# Mutating a nanobody against a RelE/StbE family toxin

The nanobody covered a largely helical face of its target, a RelE/StbE family addiction module toxin from Bifidobacteriaceae. On this surface, phenylalanines and aliphatic side chains lay among acidic and basic residues.

Target sequence: MYEIDSHSREFDKDFKRLARYDRALARELVELIADELMPNGRVPDSYRPHVLDNPGGLYNGCMEFHLADDVLVLYYPPTPRDVIHLRVIRTHEELSTGRYSREWPTSQSE

Starting nanobody: EVQLVESGGGLVQPGGSLRLSCAASGFTFSKYDMAWYRQAPGKGRELVAGILPLNIADYADSVKGRFTISRDNAKNTLYLQMNSLRPEDTAVYYCAASRSLLATGESDWDYWGQGTLVTVSS

This is the structural model for those sequences.
Amino acid sequence: MYEIDSHSREFDKDFKRLARYDRALARELVELIADELMPNGRVPDSYRPHVLDNPGGLYNGCMEFHLADDVLVLYYPPTPRDVIHLRVIRTHEELSTGRYSREWPTSQSE
Amino acid sequence: EVQLVESGGGLVQPGGSLRLSCAASGFTFSKYDMAWYRQAPGKGRELVAGILPLNIADYADSVKGRFTISRDNAKNTLYLQMNSLRPEDTAVYYCAASRSLLATGESDWDYWGQGTLVTVSS
Repeated sequence: MYEIDSHSREFDKDFKRLARYDRALARELVELIADELMPNGRVPDSYRPHVLDNPGGLYNGCMEFHLADDVLVLYYPPTPRDVIHLRVIRTHEELSTGRYSREWPTSQSE
Repeated sequence: EVQLVESGGGLVQPGGSLRLSCAASGFTFSKYDMAWYRQAPGKGRELVAGILPLNIADYADSVKGRFTISRDNAKNTLYLQMNSLRPEDTAVYYCAASRSLLATGESDWDYWGQGTLVTVSS
């Protein structure tokens, strides 16, 4: 069973903003971590996990998976031995731009 | 059967420390929000500290910097480390559990312990 390290300040903020925006997705993530990451060190292929290949980038070499179409969860290392470090939960645009908002981004402001 | 059993309460002098424990059974501990509440004589229950799955913690303003909530998923145990205790911290302390992320009111918590008494007095 793998140890989950979620002490990252960014991950903490990202999870809280996801839970405010979409509690069901946040719950799905908690269950996925408990049922798949902790026992197996990986997520099912249906979440389209892949290793980021972006040399020089902040998240290069992280595993990325899709909790939803535009809800991306990153962890490190991509092939864990005993500890999984949760990094961020972001949209495609946030990862590409490096910009971060306090509330989960939507197509319309609310 | 779900059980939450608090321990570690007692009498302590002002400025002292105590560590409360809550042993949990009957549910998948790592999937639940956990919290400590307290109830002083003649008062309602108030939230002291909460901890989400993934060890994401938050605190009431009155205890921030003095109390630390933590959880050990391997031991199914919730903790409250209470430092720099004051007479106004005297209360029965309760452990609570819920699957409702970001539970905010007493009715949002699915399970409660029986409480452990903390008395801060000279």

Residues were numbered sequentially along each chain, not by an antibody scheme. Initially, the binder's CDR2 loop covered target Phe11, Phe15 and Ile33, CDR1 met Glu31 and Asp35, and CDR3 lay against Ala19, Arg23 and Arg27. All structures and effects here came from prediction, without experimental testing. Each step mutated the reference, meaning the best design so far.

1. Arg99Ser with Leu102Lys was predicted to weaken binding relative to the starting design. Binder Arg99 had formed a salt bridge with target Glu31, and Leu102 had rested on target Ala19. The variant could not be placed reliably, so losing the ion pair and charging a nonpolar contact were only possible causes.

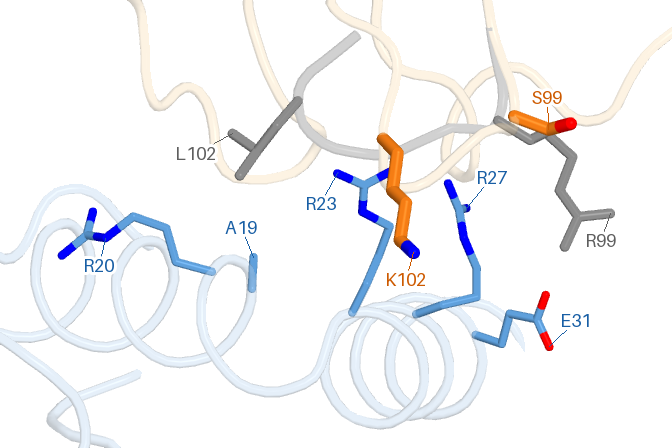
Arg99Ser and Leu102Lys, overlaid on the earlier pose near target Ala19, Arg27 and Glu31, with old side chains gray, new ones orange and target residues blue. In every panel, a dashed line is a polar contact in that particular model; the description keeps to bonds found in a majority of the models.

2. Pairing Ile56Tyr with Leu102Phe weakened predicted binding. Binder Ile56 had fitted against target Asp12, Phe15 and Lys16. The rings may have been too bulky to replace the aliphatic side chains, but no dependable pose emerged to show this.

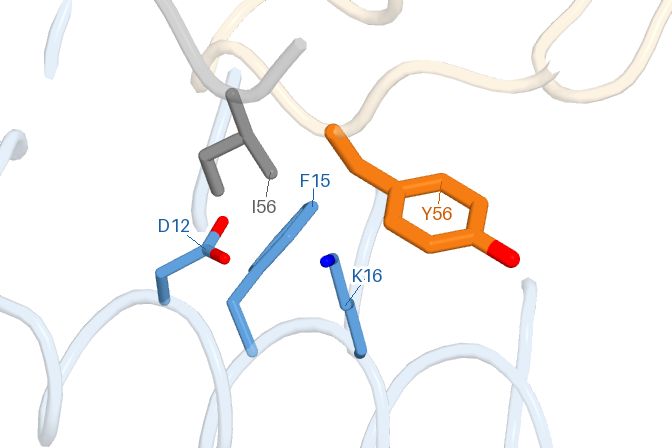
Ile56Tyr beside target Asp12, Phe15 and Lys16.

3. Asp33Val and Leu54Gly were predicted to weaken binding greatly. Binder Asp33 had no steady partner, whereas Leu54 had nestled against target Phe11, Phe15 and Ile33. The new pose was uncertain, though removing that hydrophobic side chain seemed the likelier cause.

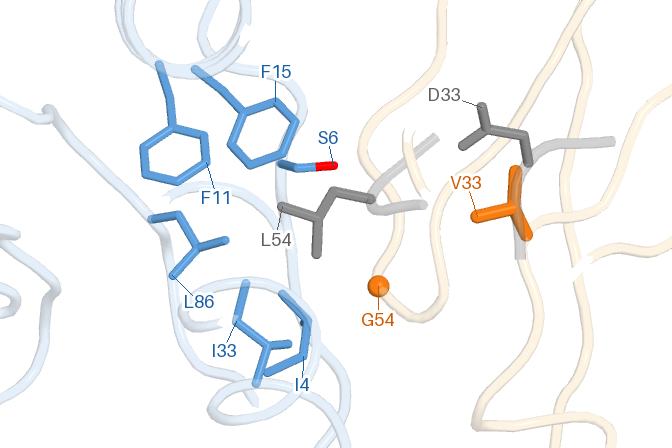
Leu54Gly and Asp33Val, with target Phe11, Phe15 and Ile33.

4. Arg99Tyr with Ser100Val was predicted to strengthen binding, and this design became the reference. Binder Tyr99 kept the backbone hydrogen bond to target Arg27, packed against that residue, and replaced the salt bridge to Glu31 with a hydrogen bond. Binder Val100 leaned on target Arg23, where serine had only grazed Arg27. Added packing and less repulsion near Arg27 could both have contributed.

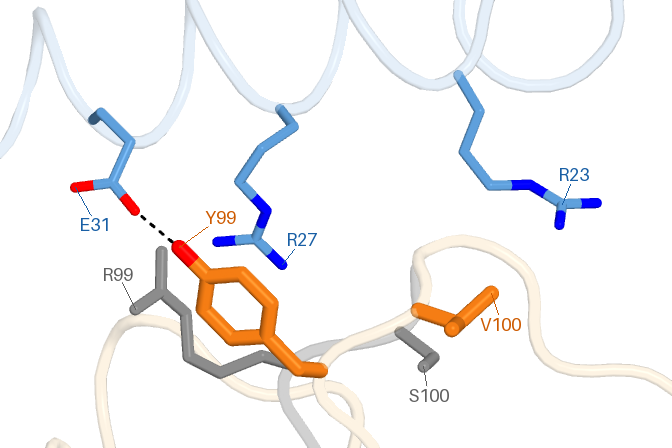
Arg99Tyr and Ser100Val beside target Arg23, Arg27 and Glu31.

5. With Ile56Glu and Tyr99Asp, modelled binding weakened sharply. No trustworthy pose resulted, but the old side chains had contacted target Asp12 and Glu31, respectively, so each new carboxylate may have faced a like charge.

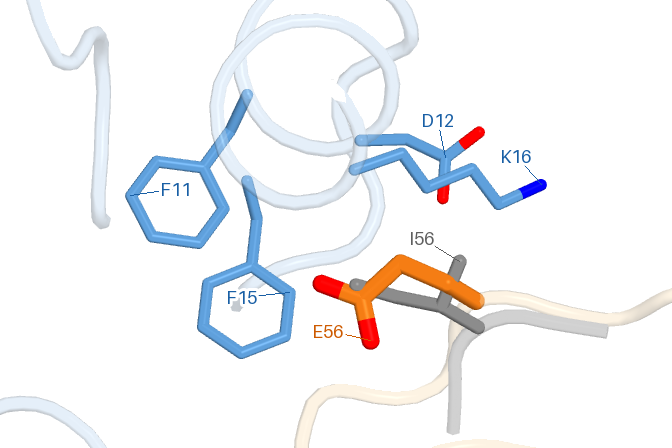
Ile56Glu near target Asp12, Phe15 and Lys16.

6. Lys31His plus Leu101Glu was predicted to weaken binding severely. Binder Lys31 had formed salt bridges with target Glu31 and Asp35, while Leu101 had covered target Ala26, Arg27 and Val30. The variant's placement was unresolved; mostly neutral histidine probably gave up the ion pairs, and glutamate would suit a nonpolar patch poorly.

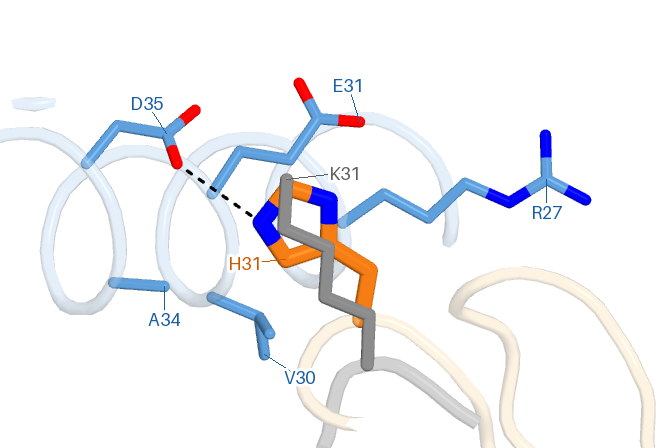
Lys31His beside target Glu31, Ala34 and Asp35.

7. Introducing Lys31Gln and Tyr99Glu weakened computed binding. Both positions retained backbone hydrogen bonds to target Arg27 but lost their other contacts, including those with Glu31 and Asp35. New packing by binder Leu52 and Leu54 apparently did not compensate.

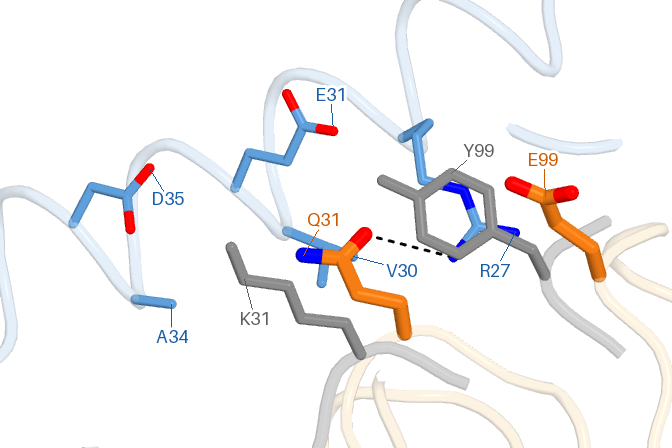
Lys31Gln and Tyr99Glu near target Arg27, Glu31 and Asp35.

8. Ala57Glu and Tyr99Gln together were predicted to weaken binding. Glutamine lost the tyrosine's packing on target Arg27 and its hydrogen bond to Glu31. Binder position 57 still only brushed target Lys16, but the neighboring binder Asp58 lost its salt bridge to that lysine. Either loss could have mattered.

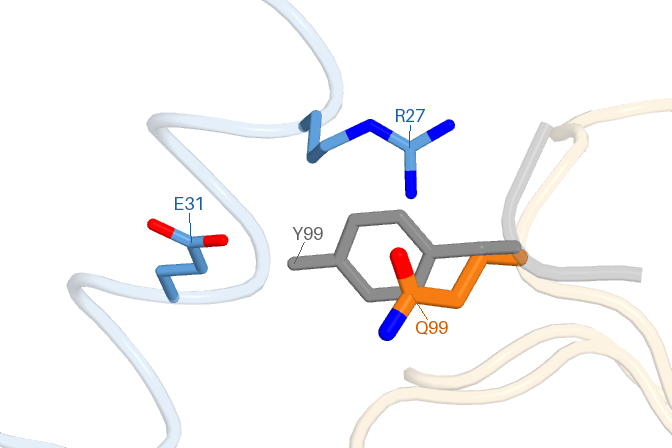
Tyr99Gln beside target Arg27 and Glu31.

9. For Leu52Tyr with Leu101Gln, the prediction was much weaker binding. Binder Leu52 had touched target Phe15, and Leu101 had lain along the helix bearing target Ala26 and Val30. Extra bulk and polarity may have disrupted this packing, although the variant had no reliable pose.

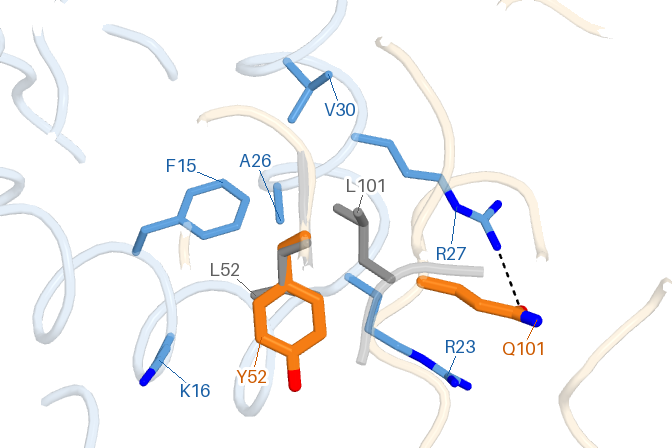
Leu52Tyr and Leu101Gln, with target Phe15, Ala26 and Val30.

10. Tyr99Gly combined with Leu101Phe was expected to weaken binding. Glycine removed the side chain that had engaged target Arg27 and Glu31, and may have loosened CDR3. With the pose uncertain, the phenylalanine's fit could not be judged.

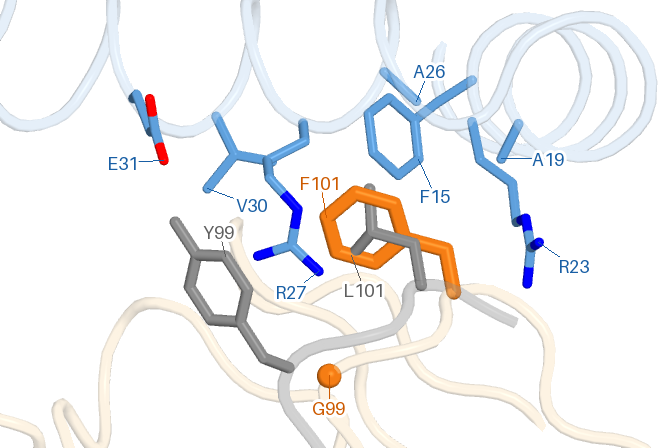
Tyr99Gly and Leu101Phe near target Ala26, Arg27 and Glu31.

11. Ser30Ile and Ile56Ser strengthened predicted binding, and both entered the reference. Binder Ile30 reached target Met38, where serine had made no lasting contact. Binder Ser56 gave up target Phe15 but stayed against Lys16 and hydrogen-bonded to the Asp12 backbone. Binder Leu54 also gained packing, and Asn55 a hydrogen bond, with target Ser6. The benefit could have come from either loop.

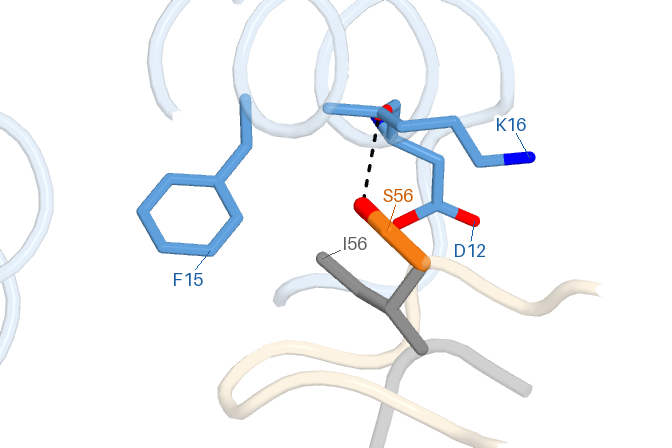
Ile56Ser beside target Asp12, Phe15 and Lys16.

12. Leu101Asp with Leu102Glu was predicted to weaken binding drastically. The leucines had covered target Ala19, Arg20, Arg23, Ala26 and Arg27; afterward, only binder Glu102 against target Arg23 remained. Binder Lys31 and Asp58 each lost a salt bridge, and Tyr99 its backbone hydrogen bond. Despite its arginines, this stretch seemed to prefer nonpolar partners, which can lie along an arginine's hydrocarbon stem.

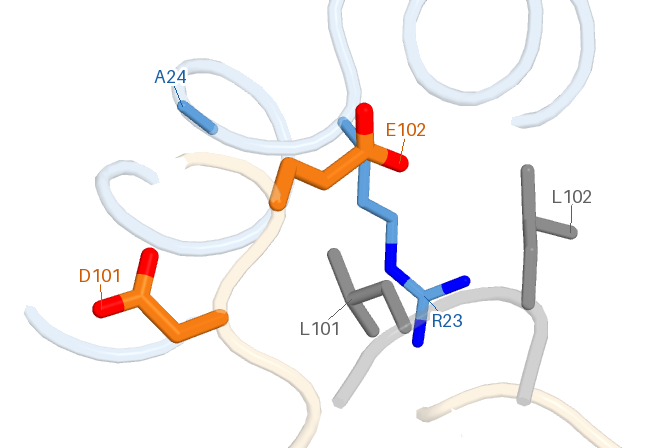
Leu101Asp and Leu102Glu near target Arg23 and Ala24, with the old binder laid onto the new pose.

13. Two reversions, Ser56Ile and Tyr99Arg, weakened modelled binding. Isoleucine regained target Phe15 but lost the hydrogen bond to Asp12, and its CDR2 neighbors released target Ser6. Arginine restored the salt bridge to target Glu31 while again putting positive charge beside Arg27, which may have offset that attraction.

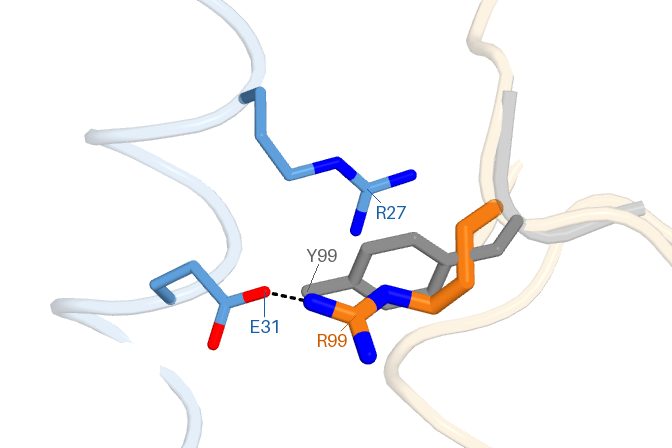
Tyr99Arg beside target Arg27 and Glu31.

14. Ser56Ile, this time with Tyr99Asn, was again predicted to weaken binding. The same contacts with target Ser6 disappeared, and the short asparagine scarcely reached target Arg27. Since position 99 changed in both steps, neither isolated the effect of isoleucine.

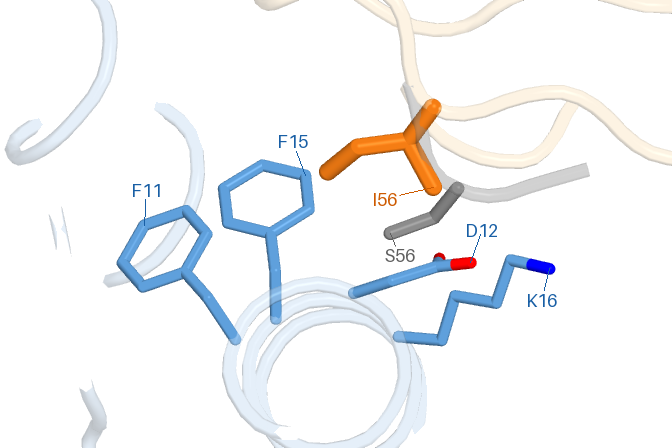
Ser56Ile near target Asp12, Phe15 and Lys16.

15. After Ile30Val and Leu101Pro, computed binding was weaker. The shorter valine only skimmed target Met38. Proline, which lacks an amide hydrogen and restricts the backbone, kept contact with target Arg27 but lost Ala26 and Arg23, including the backbone hydrogen bond. Reduced reach at both sites was a plausible cause.

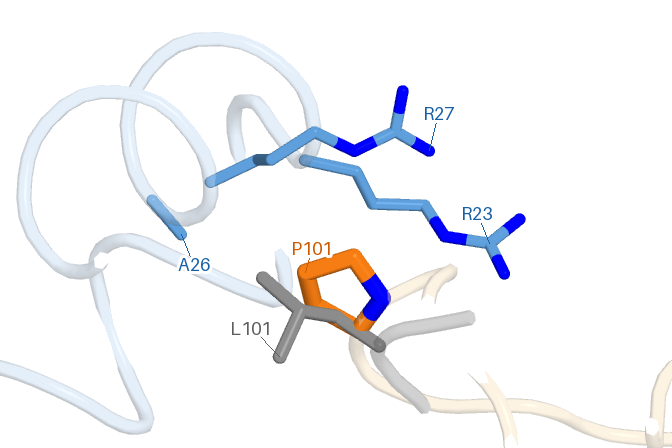
Leu101Pro beside target Arg23, Ala26 and Arg27.

16. Asn55Arg and Leu102Val were predicted to weaken binding. Binder position 55 switched its hydrogen bond from target Ser6 to His7, while valine largely lost the leucine's packing on target Ala19 and Arg20. A new hydrogen bond from binder Ser56 to target Lys16 apparently fell short of repaying these losses.

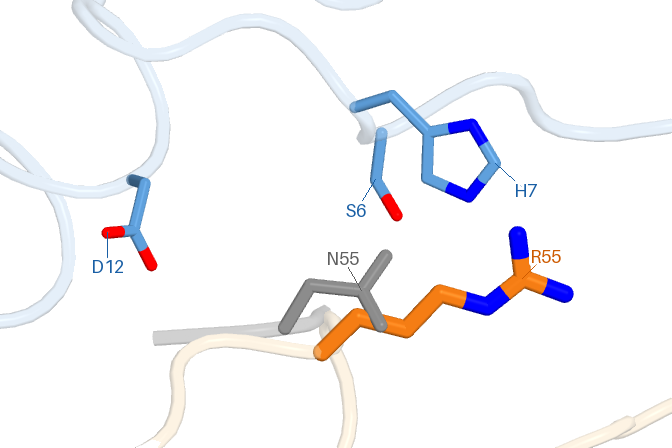
Asn55Arg near target Ser6, His7 and Asp12.

17. Tyr99Phe with Leu101Trp weakened predicted binding. Without its hydroxyl, binder position 99 lost the hydrogen bond to target Glu31. Tryptophan added target Phe15 and Val30, but binder Lys31 lost its contacts with target Arg27 and Val30, and Leu102 left target Ala19. The large ring may have gained surface at its neighbors' expense.

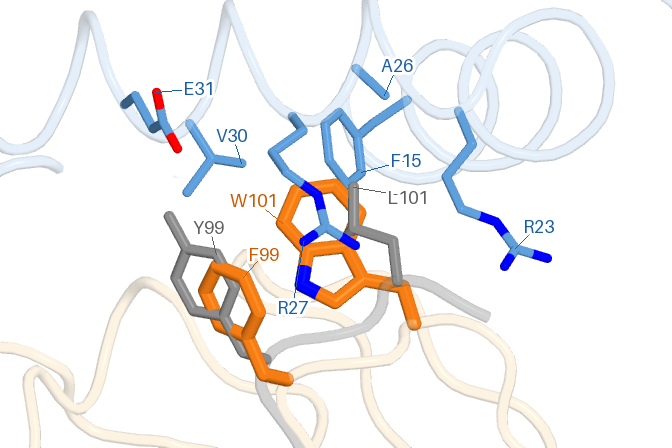
Tyr99Phe and Leu101Trp, with target Phe15, Arg27, Val30 and Glu31.

18. Leu54Phe and Asn55Gly were predicted to strengthen binding and were carried into the reference. Phenylalanine kept the leucine's contacts with target Ser6, Phe11, Phe15 and Ile33, and added Val30 and Leu86. Glycine surrendered the hydrogen bond to target Ser6, while binder Leu101 gained target Phe15. The ring probably filled the hydrophobic patch better, perhaps helped by glycine's flexibility, but the mutations were not tried separately.

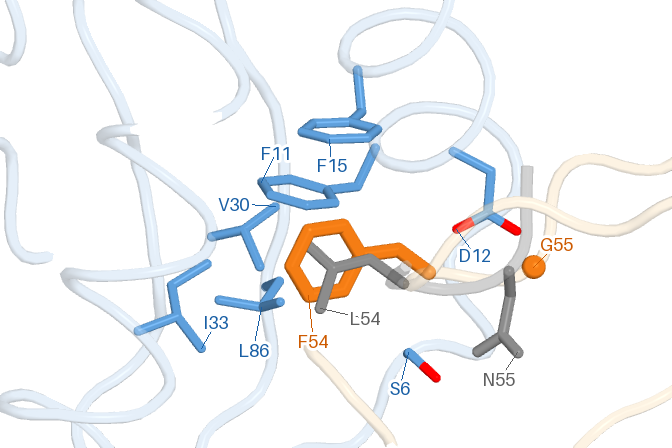
Leu54Phe and Asn55Gly near target Phe11, Phe15, Ile33 and Leu86.

19. Lys31Arg with Phe54Met was predicted to weaken binding greatly. Arginine reproduced the lysine's contacts, whereas methionine lost target Phe15, Val30 and Leu86 despite gaining a backbone hydrogen bond to Ser6. Binder Ser56 also slipped off target Lys16. This suggested that the missing ring mattered, without excluding a cost from arginine.

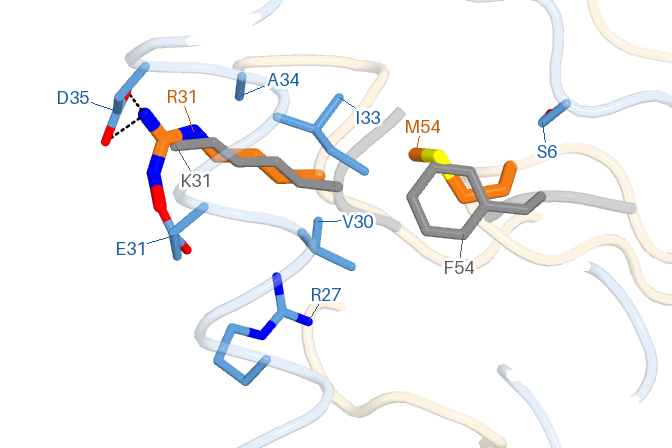
Lys31Arg and Phe54Met, with target Val30, Glu31, Ile33 and Asp35.

The best design overall came from step 18 and carried Ser30Ile, Leu54Phe, Asn55Gly, Ile56Ser, Arg99Tyr and Ser100Val. It was predicted to bind much more strongly than the starting nanobody, with moderate confidence in the modelled interface.

Final nanobody: EVQLVESGGGLVQPGGSLRLSCAASGFTFIKYDMAWYRQAPGKGRELVAGILPFGSADYADSVKGRFTISRDNAKNTLYLQMNSLRPEDTAVYYCAASYVLLATGESDWDYWGQGTLVTVSS

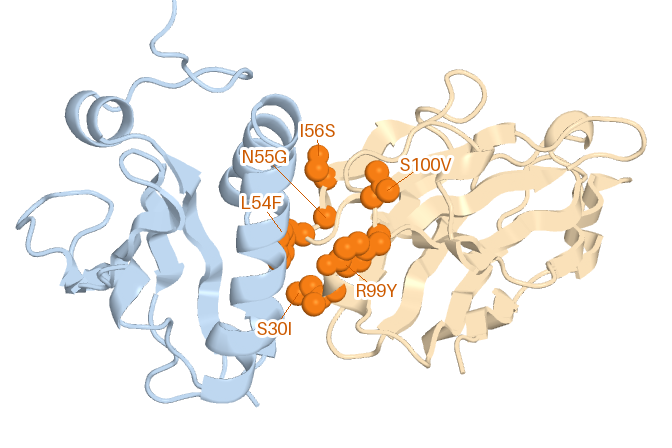
The whole final complex, with the target pale blue, the binder pale orange and side chains that differ from the start as orange spheres.

Against this target, the predictions favored a hydrophobic center with matched polar contacts around it, although paired mutations left individual contributions uncertain. In CDR2, that meant phenylalanine at position 54 against target Phe11, Phe15, Val30, Ile33 and Leu86, supported by binder Leu52 and Pro53. Small residues suited positions 55 and 56, and binder Asp58 paired with target Lys16. In CDR1, the preference was for isoleucine at 30 to reach target Met38 and lysine at 31 for target Glu31 and Asp35. In CDR3, it was for tyrosine at 99, offering a ring to target Arg27 and a hydroxyl to Glu31, followed by valine at 100 and leucines at 101 and 102.

The predictions argued against removing the bulk at 54, neutralizing 31, or placing acids at 56, 99, 101 or 102. Every variant that replaced either CDR3 leucine also had weaker predicted binding, whether the substitute was larger, smaller or more polar.